# Mutations in a minibinder against the protease Prp

The target is the ribosomal processing cysteine protease Prp from an Oscillospiraceae bacterium.

Target sequence: MTKVVFFADSDSRICGFEISGHSTEAEKDAEGKIVCSAVSSAAYMTANTVSDIIGDEINSEVLDGYMRIIVKHPSEASQKVLEGFKLHISELSKQYQTRITTLTEV

Starting binder sequence: SSTQEFKERALAEYARVIREHPDDPEAQLEAAERALEEAESEREAEFVYYAFLATMLPNRGLSPEQKLELMDAMREALERARAQ

Predicted complex (target, then binder):
């Protein structure tokens, strides 16, 4: 079970996320491995796009099966990328029902 | 800036190939392998790896078995690129 938490500011704009339970190496079944890899790769791509392509500053904490990304002062471009990541996770949740838990914290 | 342009081009190419060939795992992998060959640093190669997985794994045109095969093939391709 992969858990994705989206962090939002007082205007409901996403400013970060936290992912846990996404260790692909620990999963034994095919669908579990695919979901863990899909969430992990999307999270890394999102973080790298914000930091390397857009250039916004991030605080990151990365451990095995855990990732937390906070965008300090999200530009409009980073907010759109983060919204795209949220949409992406929502679509993955529909495709792989019962494998992903999502919630939003303010 | 050339690294940023490389990353943007790789993402655009993956989106195009998956849209045009959603049920063709070989065409999708070929696009990723071409991008890996063009990568000039370990950071560029890692970006290609994660970007491909992120765009390929949600693709409904591929079976779970095909996705696992591409995951393995891409891991092996990344290892080969790092050995260069």

All structures and binding effects described here are predicted by computation, and none has been measured in the laboratory.

## Step 1: Q4->E, A54->G and R60->K

In the starting binder, Q4 on helix 1 touches target I53 and hydrogen-bonds to its backbone. A54 on helix 3 sits against target S41, A42 and M45, and loop residue R60 meets target Q95. Together, the mutations are expected to hurt binding, and the starting design remains the parent, the design on which the next step builds. No reliable complex emerges. Glycine may loosen the helix and remove packing, but its effect is not isolated.

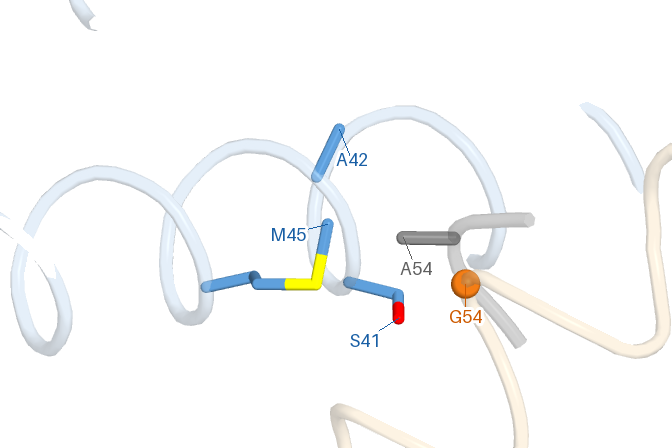
A54->G, with the old side chain in gray, the new residue in orange and target S41, A42 and M45 in blue. These views use one predicted model apiece and draw its polar contacts as dashes; the text follows the consensus of the predictions, so the two can differ.

## Step 2: F47->H

Binder F47, on helix 3, rests against target N48. Histidine is predicted to hurt and is not kept. The variant's placement is uncertain, though a smaller, more polar ring may cover this surface less well.

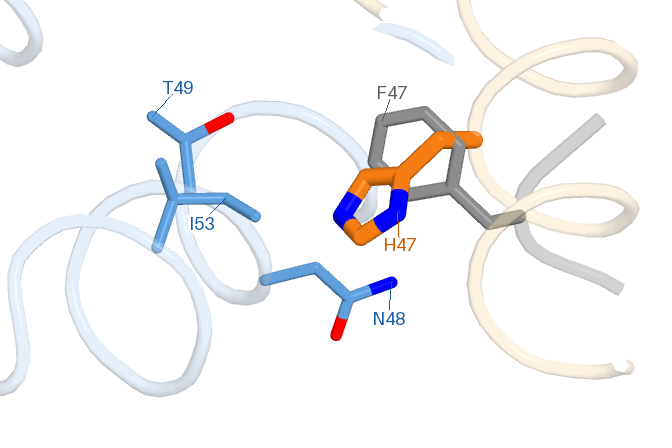
F47->H beside target N48, T49 and I53.

## Step 3: A32->L, E40->G and F52->L

Binder A32 on helix 2, E40 in a loop and F52 on helix 3 make no lasting contact with Prp. Predicted binding is essentially unchanged, and the parent stays. The replacements also remain clear of the target, which probably explains the indifference.

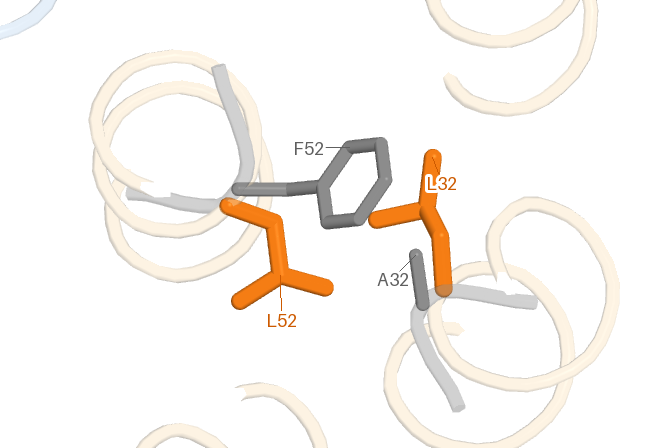
A32->L and F52->L, with no target residue near enough to draw.

## Step 4: A51->G

On helix 3, binder A51 only grazes target M45. Glycine is expected neither to help nor to hurt, so alanine stays. The contact remains marginal, suggesting that the methyl group contributes little in this parent.

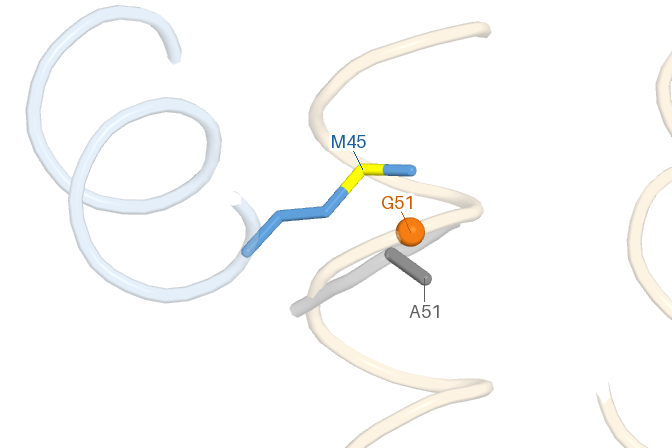
A51->G near target M45.

## Step 5: Y50->N

Binder Y50, on helix 3, lies against target S41 and Y44. Asparagine is expected to help greatly, and this variant becomes the parent. N50 touches the same residues, while binder Q4 gains contact with target D52 and binder L68 leaves target K33. A compact amide may fit here more comfortably than a bulky ring, although the contacts alone do not explain so large a gain.

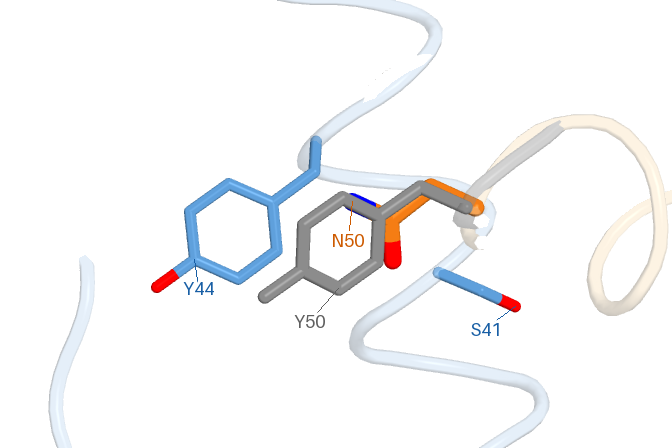
Y50->N against target S41 and Y44.

## Step 6: L57->F

At the end of helix 3, binder L57 nestles against target S37 and A38. The prediction is that phenylalanine hurts severely, and leucine is retained. The variant has no dependable bound arrangement. Small target side chains allow a close approach, which a rigid ring may disturb.

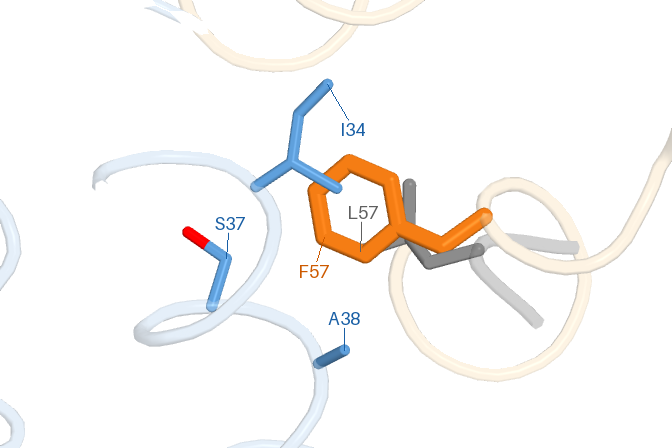
L57->F with target I34, S37 and A38.

## Step 7: N50->F

The parent's N50 contacts target S41 and Y44. Replacing it with phenylalanine is expected to hurt badly, so N50 stays. The ring keeps both neighbors and binder A54 gains target M45, but binder Q4 loses target D52 and binder K67 loses a hydrogen bond to target Q95. Since both aromatic residues trail asparagine, ring bulk is a likelier problem than the tyrosine hydroxyl.

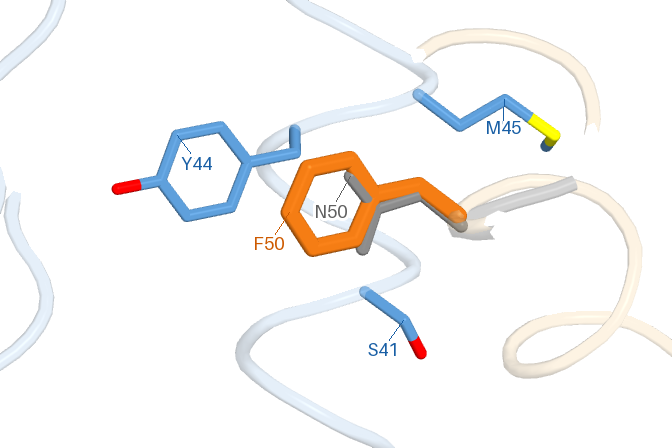
N50->F among target S41, Y44 and M45.

## Step 8: N50->S

This mutation shortens binder N50, which lies on target S41 and Y44. Serine is predicted to hurt greatly and is discarded. The complex cannot be modelled with confidence. Being small and polar appears insufficient: asparagine may have the reach that serine lacks without the bulk of a ring.

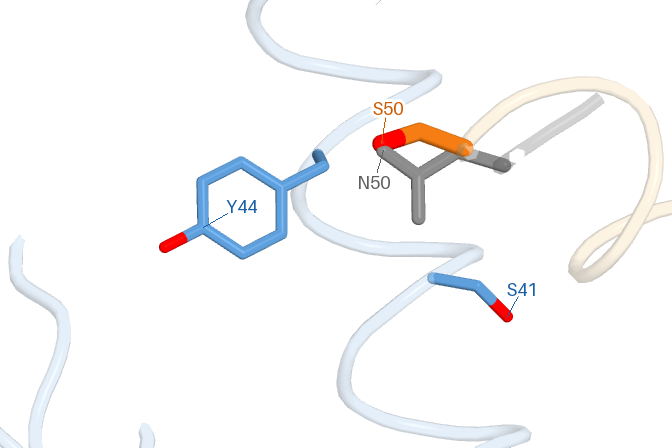
N50->S next to target S41 and Y44.

## Step 9: K7->F

Binder K7, on helix 1, touches target D52 and I53 and forms a salt bridge with D52. Phenylalanine is expected to help and is carried forward. F7 keeps both neighbors without the salt bridge, while binder Q4 stops packing against them. Covering nonpolar I53 plausibly repays the loss of a charge pair that competes with water.

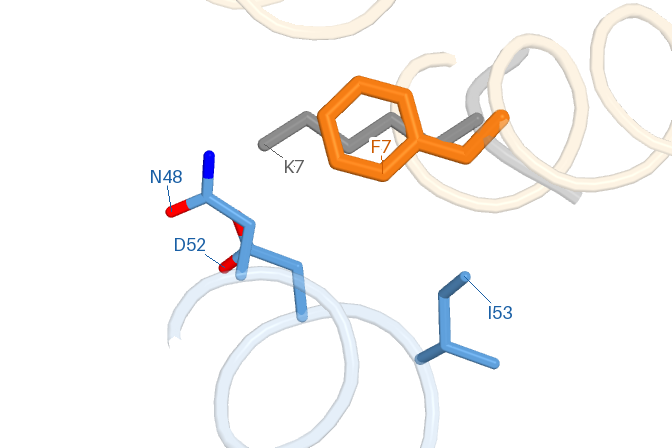
K7->F with target N48, D52 and I53.

## Step 10: P64->I

On helix 4, binder P64 just brushes target I34. The mutation is predicted to hurt, and proline remains. I64 packs against I34, binder L68 reaches target A30, and the backbone of binder L57 hydrogen-bonds to target Y96. These added contacts do not explain the decline. Proline may be useful for shaping the start of the helix.

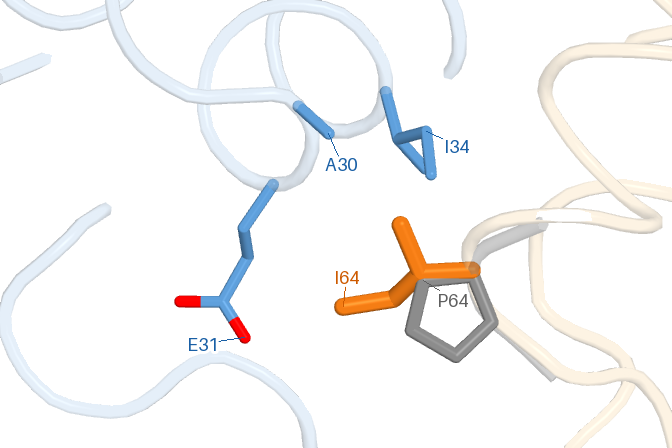
P64->I near target A30, E31 and I34.

## Step 11: M71->Q

Binder M71, on helix 4, spans target K33, I34 and S37. Glutamine is expected to hurt substantially and is not adopted. No trustworthy binding geometry is found. The side chains are similar in length, so the likely cost is placing a polar amide against nonpolar I34.

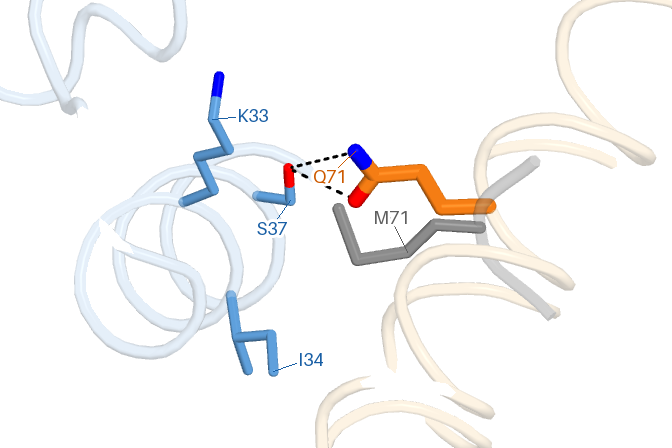
M71->Q beside target K33, I34 and S37.

## Step 12: F7->M, R43->Q and L57->F

In the parent, F7 covers target D52 and I53, R43 on helix 3 forms a salt bridge with D52, and L57 meets target S37 and A38. Combined, the mutations are predicted to hurt severely, and none is kept.

M7 retains only I53, Q43 offers D52 a neutral hydrogen bond, and F57 additionally reaches target I34. Binder K67 and M71 both lose I34, and M71 also loses target K33, while binder Q4, E8 and F47 gain packing on I53. The ring may displace helix 4. L57->F alone is unfavorable in an earlier parent, but the other mutations may also contribute.

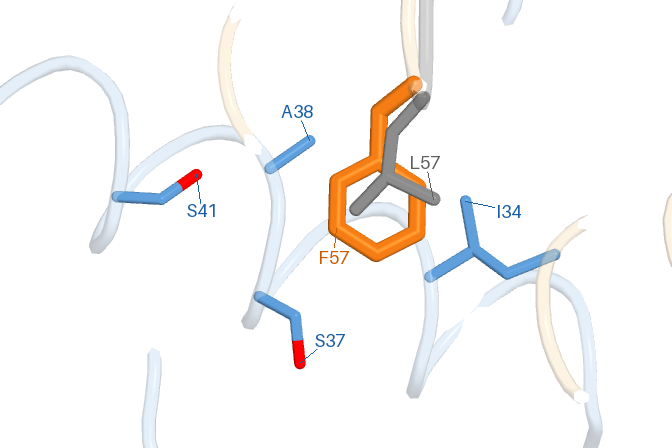
L57->F alongside target I34, S37, A38 and S41.

## Step 13: Q4->R, E8->L and R60->P

Binder Q4 hydrogen-bonds to the backbone of target I53, E8 on the same helix skims that residue, and binder R60 leans on target Q95. This set is expected to help, and all three mutations enter the parent.

R4 keeps the hydrogen bond, and both R4 and L8 pack against I53. P60 scarcely reaches Q95, while binder R43 gains a hydrogen bond to target S51. Fuller burial of I53 and less negative charge near target D52 are plausible reasons, but no single mutation can be credited.

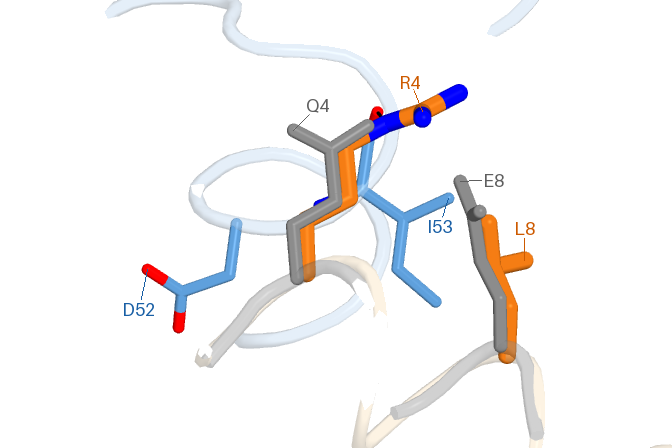
Q4->R and E8->L with target D52 and I53.

## Step 14: K67->Q

From helix 4, binder K67 lies along target I34 and hydrogen-bonds to target Q95 and Y96. Glutamine is predicted to hurt greatly, so lysine stays. Q67 still touches I34 but makes neither bond. Binder P58 loses target H88 and its backbone bond to Q95, and binder L57 loses target S37. New contacts from P58 to Y96 and from binder L68 to target A30 and K33 apparently cannot compensate. Lysine's reach and charged tip may hold this region in register.

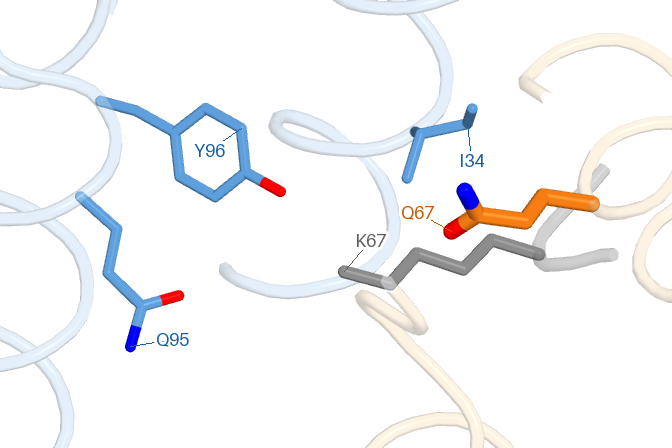
K67->Q among target I34, Q95 and Y96.

## Step 15: R43->Y

Binder R43 hydrogen-bonds to target S51 and pairs with the charge of target D52. Tyrosine is expected to hurt badly, leaving the parent unchanged. Y43 packs and hydrogen-bonds with target N48 and D52, and binder L68 gains target A30 and K33. However, the salt bridge, the S51 bond and the bond from binder K67 to target Q95 disappear. Positive charge probably matters here, especially as F7 supplies none.

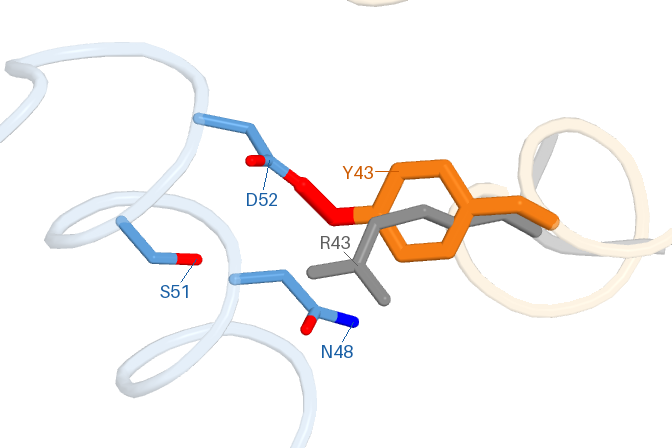
R43->Y beside target N48, S51 and D52.

## Step 16: P60->Q, K67->D and M71->D

Binder P60 lightly touches target Q95. Binder K67 bonds to target Q95 and Y96 and shares target I34 with binder M71, which also meets target K33 and S37. The expectation is that these mutations hurt severely, and they are dropped. The bound position is unresolved. Short, charged aspartates seem poorly suited to I34, consistent with the single mutations at 67 and 71, though individual effects cannot be separated here.

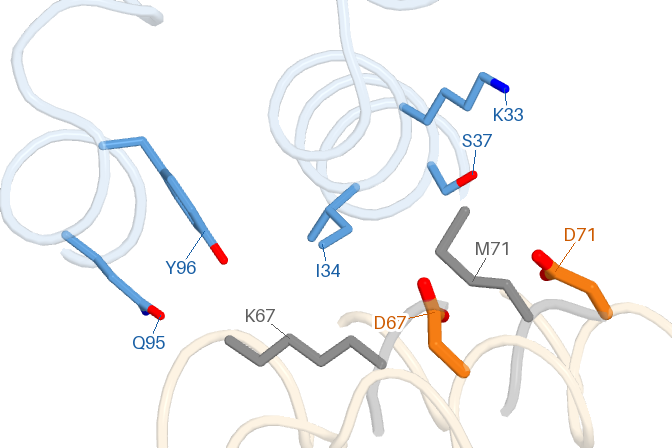
K67->D and M71->D laid onto the parent's pose, with target K33, I34, S37, Q95 and Y96.

## The design with Q4->R, K7->F, E8->L, Y50->N and R60->P

The best design overall comes from step 13. It is predicted to bind far better than the start, and its interface is modelled with confidence.

Final binder sequence: SSTREFFLRALAEYARVIREHPDDPEAQLEAAERALEEAESEREAEFVYNAFLATMLPNPGLSPEQKLELMDAMREALERARAQ

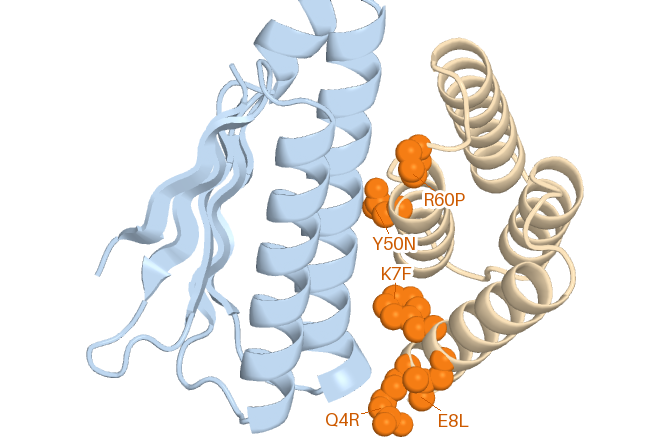
The whole final complex, with the target in pale blue, the binder in pale orange and side chains that differ from the start as orange spheres.

## What Prp wants from a binder

Around target D52 and I53, the predictions favor nonpolar cover with a well-placed positive charge. Binder F7 supplies cover, joined by R4 and L8, whose benefit is seen only together with P60. R43 supplies the salt bridge, which appears more valuable from this position than from position 7.

Along helix 3, the predictions favor closely matched size. Asparagine at binder position 50, against target S41 and Y44, far outperforms tyrosine, phenylalanine and serine. Position 57 prefers leucine to phenylalanine, and position 47 prefers phenylalanine to histidine. Binder A54 and P58 add packing and backbone hydrogen bonds to target S41 and Q95, respectively, although neither is tested alone.

Around target I34, the favored side chains are long: a nonpolar methionine at binder position 71 and a lysine at 67 that also reaches target Q95 and Y96. The predictions argue against glutamine at either position, against rings at 43, 50 and 57, and against judging a mutation by added contacts alone.